Biochemist: The target is a DUF3572 domain-containing protein from Paracoccaceae: MAAAGRNSPTDFAEALALKALEFLSRRGDLLNVFLGSTGMSADDLRARLSDPEVLAAAMDFLMLDDRWVVDFATEAGINPEKILAVRRQLPGGDLPHWT

The starting minibinder is: NSWREFMKSVRLTLLLILIYLDKFMIEEAKEELKREESGGERERIKREIKRMKKELAAYIEAYIALAAEP

Structure prediction before any mutation:
């Protein structure tokens, strides 16, 4: 149903996270580290591109380095603070993290 | 309208990810081939690389076609 894809906060959050995944995928060294950190093969990632937990993990990886965040935000034409707001809409966004 | 543009952008992004993943897997297979001594296994890896290159070309063609849509 087309209504499920209409401009909900979750739809925008998932779309932005997908763009973040594309950002890191085009950088083979980053893609390799991301796959290692999640325990996924490239085939696993390919099969799970619609998985919100995978999309959240891509955002978490991006946020490890302020330079990546700034570069991504510039490319996407958004305020870097929007990235944090988007992350909170994905799985685990409200959980306290001590790591 | 803006919804149509949004969905087109999502589809283009998905195609780019698929393209980059195939490129990544092709490079992994090329590195595996450098280390492999068995003639039969070398031929299997070469066939897999050829298969992935065809798939990559198809994703690139799909990307170009979608990007050209009004």

Structural biologist: The structures and binding changes are all computed predictions, not laboratory measurements.

Biochemist: In which direction do the binder changes L14Y and F24P push binding?

Structural biologist: Sharply downward, in the prediction. In the first helix of the parent, our running best, L14 touches target L18 and L49, while F24 rests against target L31, N32, L35 and A42. The variant cannot be placed reliably. Proline probably disrupts the helix, though tyrosine could also crowd its site.

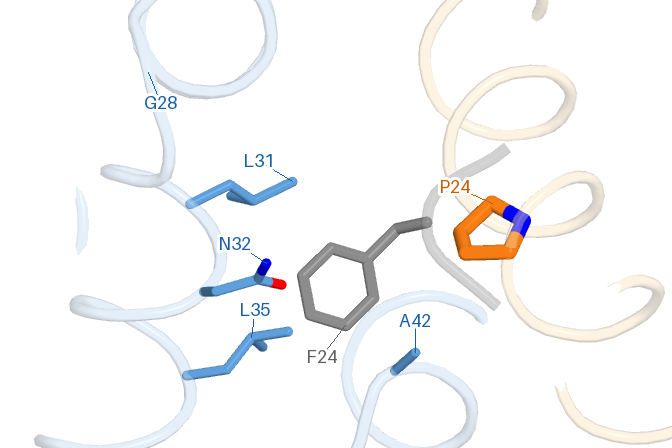
F24P beside target L31, N32, L35 and A42, with the old side chain gray, the new one orange and target residues blue. Here and below, any dashes link polar atoms that lie close in one sampled model; the description keeps to bonds found in a majority of the models.

Biochemist: Will T13H with E55I let the binder engage more strongly?

Structural biologist: No, far less strongly, by prediction. Histidine keeps threonine's contacts with target L18 and K19, but hydrogen-bonds to target E22 instead of K19. On the second helix, isoleucine gives up E55's salt bridge to target R46. Binder W3 and S9 also lose their contacts, so the damage may be distributed.

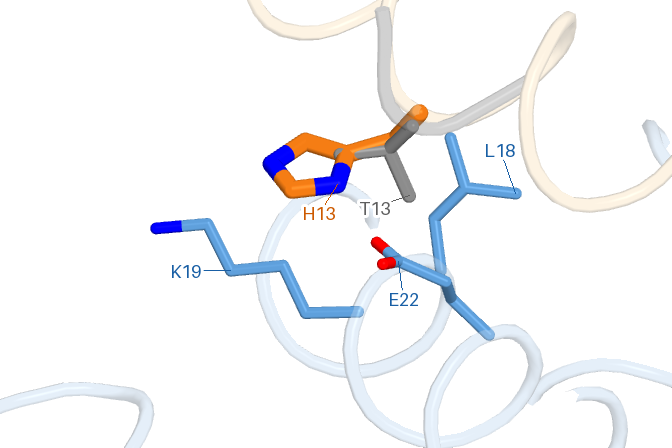
T13H with target L18, K19 and E22.

Biochemist: Do I17L and Y59F leave binding unchanged?

Structural biologist: No, predicted binding goes down. Leucine meets the same target residues as isoleucine: L18, L21, E22 and L49. Phenylalanine lacks the hydroxyl through which binder Y59 hydrogen-bonds to target R46. That loss is a plausible cause, although leucine's different shape may contribute.

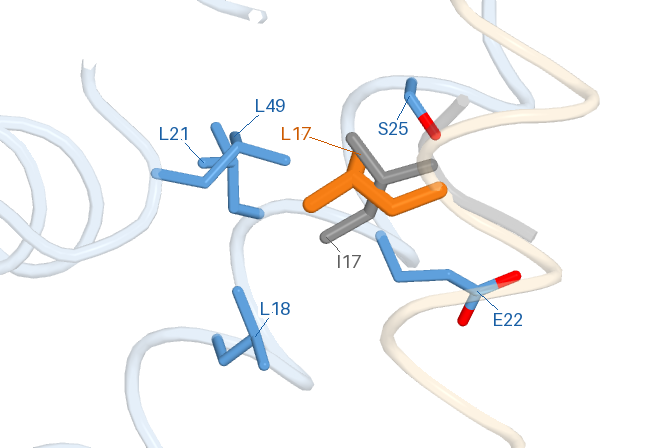
I17L among target L18, L21, E22 and L49.

Biochemist: Is binding enhanced by the F6L, F24K variant?

Structural biologist: No, it is predicted to be essentially unaltered. Leucine takes over F6's contact with target A15. Lysine loses target L31 and L35 but retains A42 and hydrogen-bonds to N32. Apparently neither ring is indispensable, perhaps because binder V10 and Y20 pick up contacts nearby.

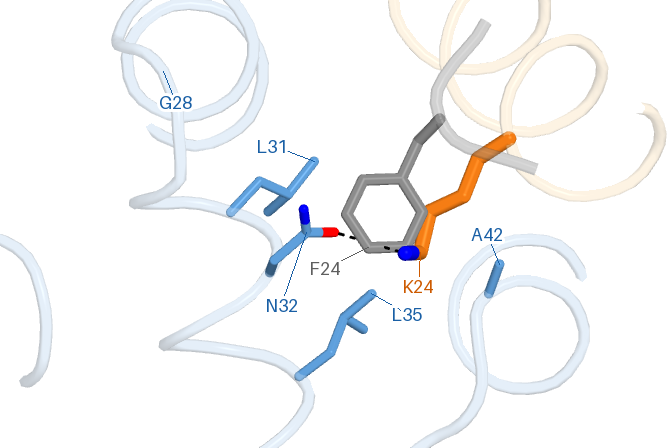
F24K near target L31, N32, L35 and A42.

Biochemist: Which way do R11M and L18K move binding?

Structural biologist: Nowhere; the prediction stays about level. Binder position 11 makes no lasting contact with either side chain. K18 touches target R46, as leucine does, and also reaches target L49. Its long hydrocarbon stem can plausibly stand in for leucine.

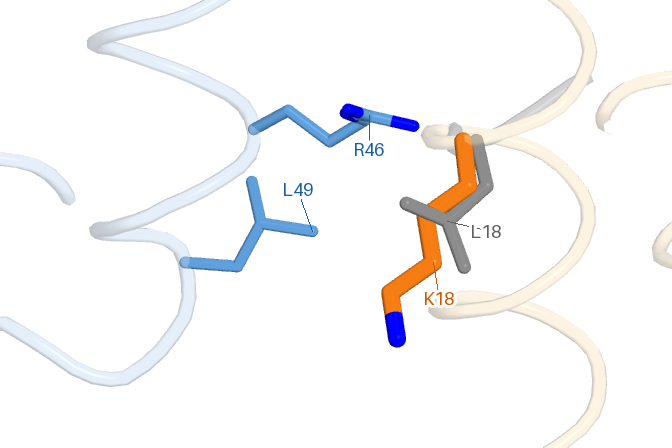
L18K beside target R46 and L49.

Biochemist: Will F6L with F24M make the binder hold on more strongly?

Structural biologist: No, about as strongly, the prediction says. L6 only grazes target A15. Methionine preserves the contacts with target N32, L35 and A42, while binder Y20 picks up the target L31 contact that it drops. Flexible, unbranched side chains seem acceptable at 24.

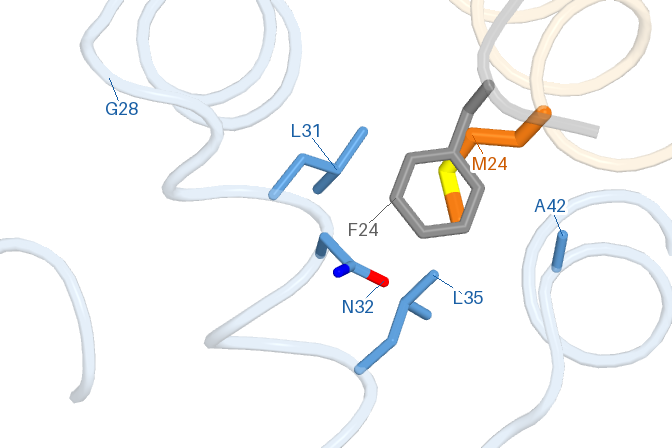
F24M near target L31, N32, L35 and A42.

Biochemist: Does binding stay the same with T13F and L16H?

Structural biologist: No, predicted binding falls steeply, and no trustworthy arrangement emerges. The parent's T13 nestles among target L18, K19 and E22, hydrogen-bonding to K19, and its L16 leans on target E22. Both rings tried at 13 accompany large losses, suggesting limited room, though neither is tested alone.

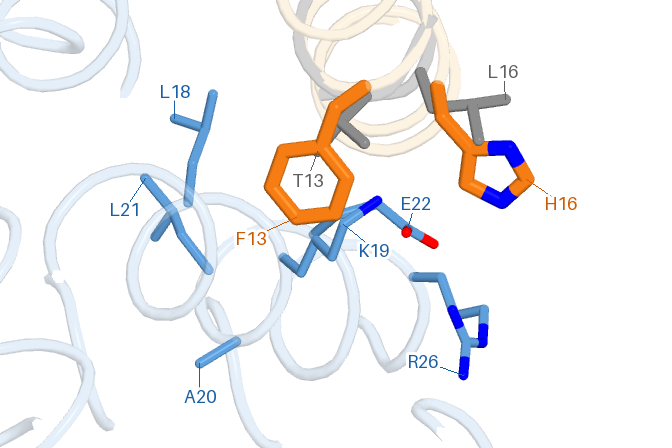
T13F and L16H laid onto the parent's pose, near target L18, K19 and E22.

Biochemist: Do I17A and Y20R enhance binding?

Structural biologist: No, it is greatly diminished in the prediction, with no dependable pose. Alanine would leave a gap where binder I17 meets target L18, L21, E22 and L49. Arginine replaces a tyrosine lying along target E22, S25 and R26, and might repel R26. Either could be responsible.

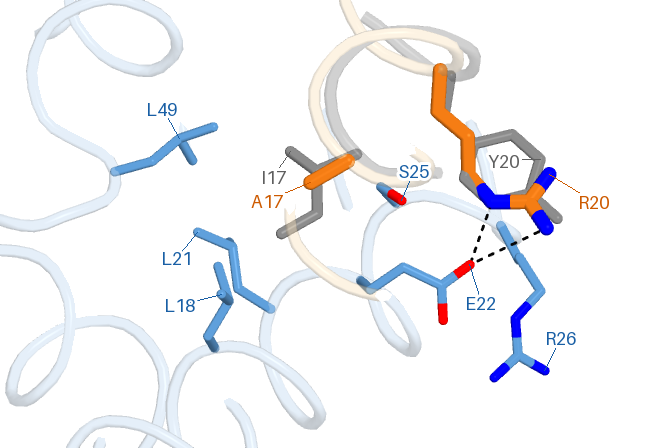
I17A and Y20R with target L18, L21, E22, S25, R26 and L49.

Biochemist: In which direction do L18K and D22N push binding?

Structural biologist: Upward, by prediction, and this becomes the parent. K18 again adds target L49 to its R46 contact, and N22 replaces aspartate's salt bridge to target R46 with a hydrogen bond. Since L18K makes little difference alongside R11M, I suspect D22N or the combination. With binder E55 already pairing with R46, a neutral partner may suffice.

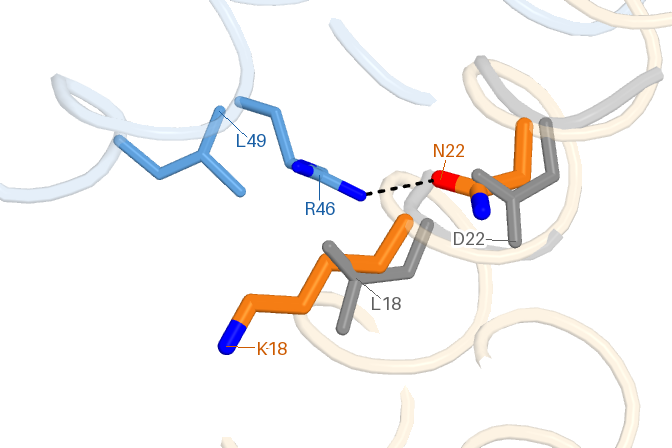
L18K and D22N beside target R46 and L49.

Biochemist: Will L14A and E69M let it engage more strongly?

Structural biologist: No, modelled binding is about the same. Alanine retains only a trace of leucine's contact with target L18 and L49, and binder position 69, in a loop, stays out of the interface. Leucine's bulk at 14 therefore seems dispensable.

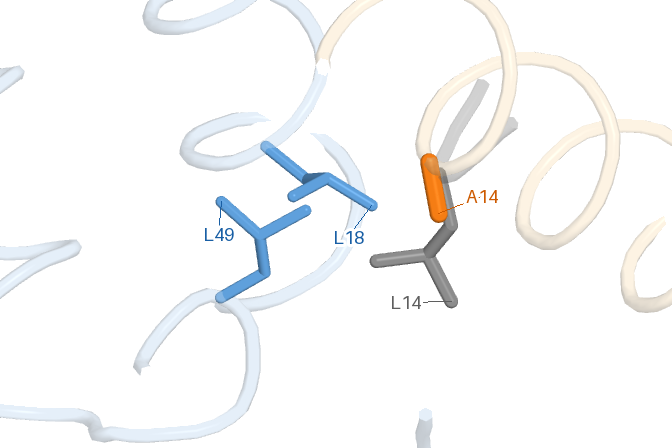
L14A facing target L18 and L49.

Biochemist: Do Y20N and E48R leave binding unchanged?

Structural biologist: No, predicted binding goes up, and both changes join the parent. Tyrosine spreads across target E22, S25 and R26, whereas asparagine concentrates on S25 and hydrogen-bonds to it. A compact amide may suit this polar patch. Position 48, on the binder's second helix, has no persistent contact either way, but could act through charge or helix stability.

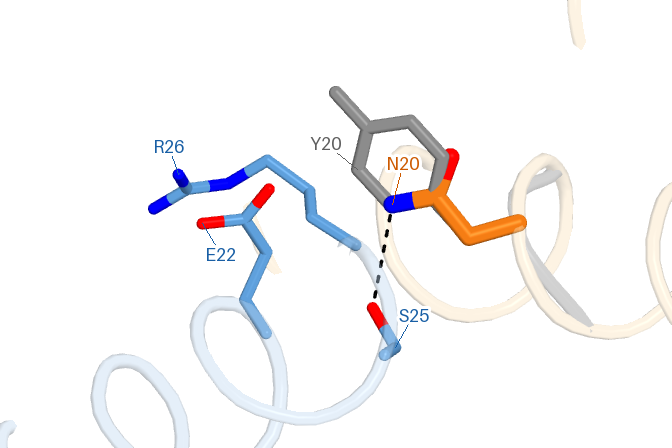
Y20N with target E22, S25 and R26.

Biochemist: Is binding enhanced by the V10Y, Y59D variant?

Structural biologist: No, the prediction has it diminished. Y10 presses against target A15 and L18, which valine merely brushes. However, D59 loses tyrosine's hydrogen bond and packing with target R46, and binder E55's salt bridge disappears too. Aspartate's charge suits arginine, but it is probably too short.

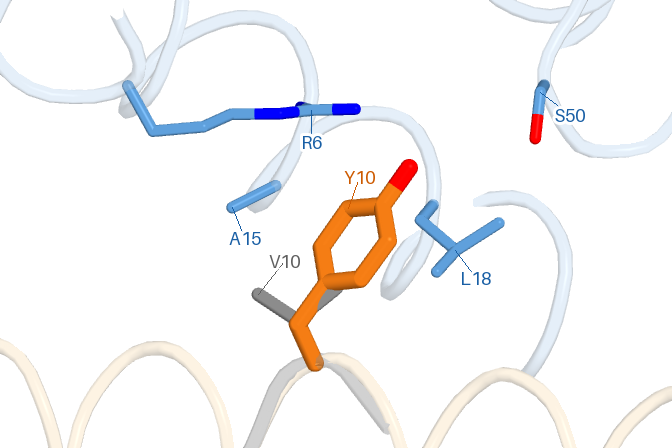
V10Y near target R6, A15, L18 and S50.

Biochemist: Where do F24W and M25F take binding?

Structural biologist: Far downward, as modelled. W24 touches target G28 and L31, abandoning N32, L35 and A42. F25 reaches target L35 and A42 but loses methionine's contacts with D43 and R46. Binder E55 and Y59 also lose their bonds to R46, so the added bulk may displace this end of the interface.

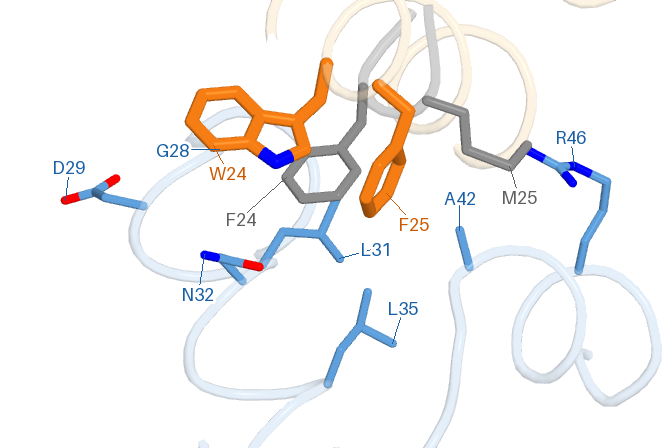
F24W and M25F among target G28, L31, N32, L35, A42 and R46.

Biochemist: Will K18I with A58G give stronger engagement?

Structural biologist: No, weaker, by prediction. Isoleucine touches target R46 and L49, where the parent's lysine now touches only L49, yet binder Y59 loses its hydrogen bond to R46. Position 58 makes no regular target contact, but glycine could loosen the helix right beside Y59.

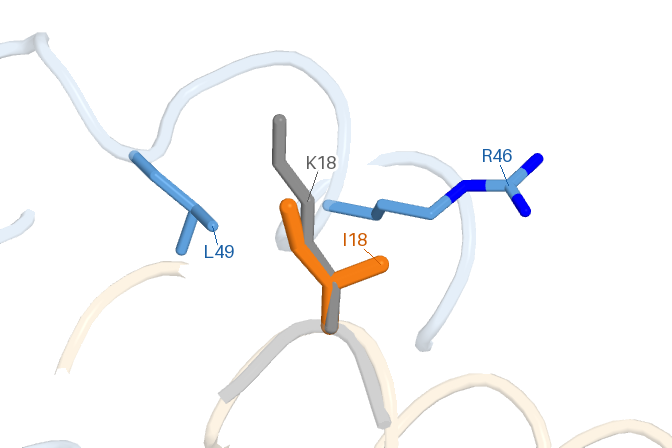
K18I beside target R46 and L49.

Biochemist: Is binding unchanged by N22Y and F24I?

Structural biologist: No, computed binding drops heavily. Y22 lies against target R46 without asparagine's hydrogen bond, and binder E55's salt bridge goes. Of phenylalanine's target partners, I24 keeps only L31. Short, branched isoleucine may lack the reach of lysine or methionine, though its effect isn't separable from tyrosine's.

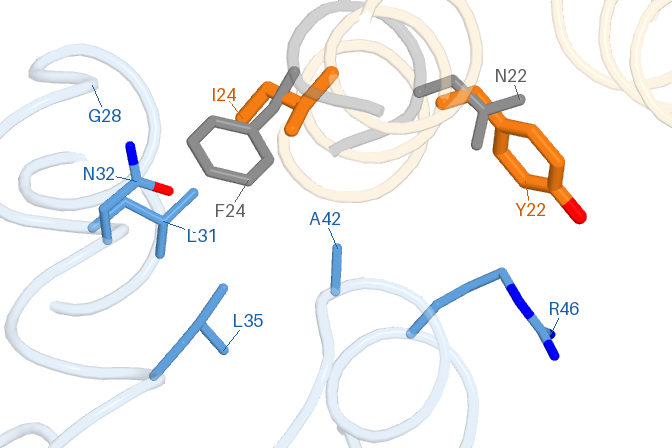
N22Y and F24I with target L31, N32, L35, A42 and R46.

Biochemist: Do L16G and E55A enhance binding?

Structural biologist: No, they are predicted to diminish it. Glycine forfeits most of leucine's contact with target E22 and may weaken the helix. Alanine removes the salt bridge to target R46, and binder Y59's hydrogen bond vanishes with it, suggesting that those interactions support each other.

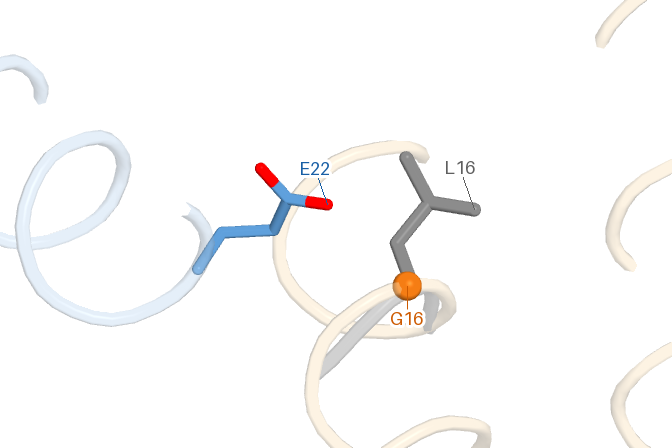
L16G opposite target E22.

Biochemist: In which direction do N22D and E55Y push binding?

Structural biologist: Steeply downward, in the prediction. D22 regains its salt bridge to target R46, but Y55 hardly reaches the arginine that glutamate pairs with, and binder M25 and Y59 lose their packing and hydrogen bond there, respectively. A charge at 22 apparently cannot replace E55.

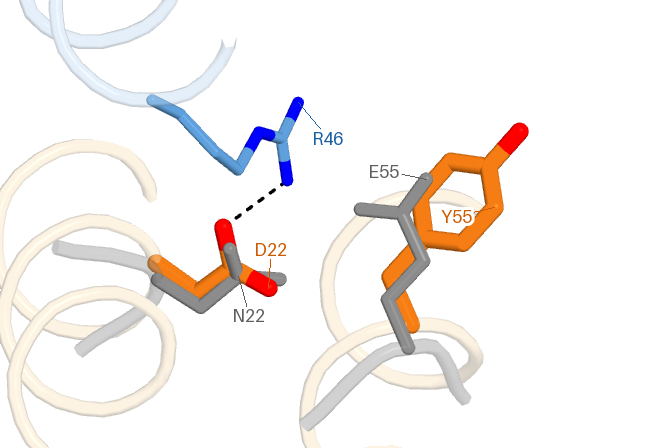
N22D and E55Y around target R46.

Biochemist: Will L14K and L21K let the binder engage more strongly?

Structural biologist: No, far less strongly by prediction, without any credible placement. The parent's L14 meets target L18 and L49, and its L21 sits against target L31, L45 and R46. Lysines would put charges into largely hydrophobic sites, one beside an arginine, which is probably costly.

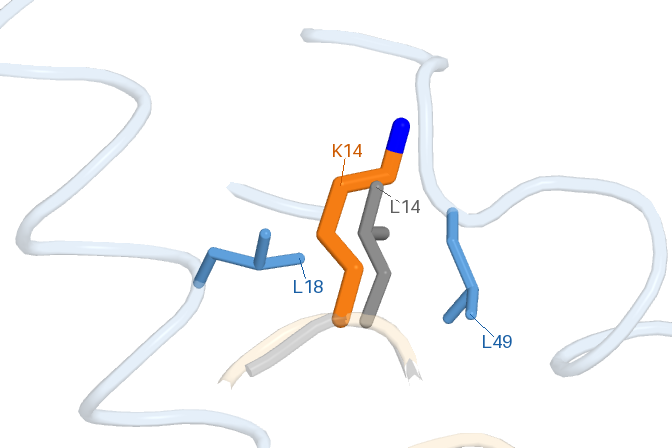
L14K laid onto the parent's pose, near target L18 and L49.

Biochemist: Which design comes out best overall?

Structural biologist: The one carrying L18K, Y20N, D22N and E48R, predicted to bind far better than the start, with a confidently modelled interface: NSWREFMKSVRLTLLLIKINLNKFMIEEAKEELKREESGGERERIKRRIKRMKKELAAYIEAYIALAAEP

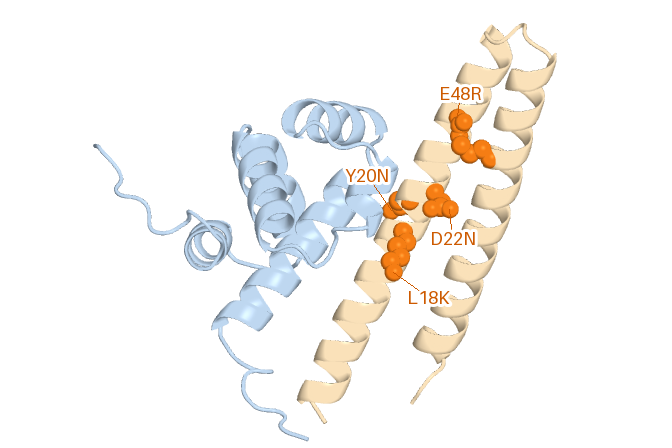
The final complex, target pale blue and binder pale orange, with side chains that differ from the start as orange spheres.

Biochemist: What does this target want from a binder?

Structural biologist: The predictions favor a helix with hydrophobic I17 against target L18, L21 and L49, and hydrophobic L21 against target L31 and L45. They favor compact, polar side chains at binder 13, near target K19, and at 20, bonding to target S25. Around target R46, they favor a neutral amide at 22, glutamate at 55, tyrosine at 59 and methionine at 25. Binder 24 accepts phenylalanine, methionine or lysine, while 6 and 14 tolerate smaller residues.

Because the changes come in pairs, individual blame remains an inference. Still, the predictions argue against rings at 13, extra bulk at 24 and 25, charges at 14 and 21, proline or glycine within the helices, and breaking the E55 and Y59 bonds to target R46.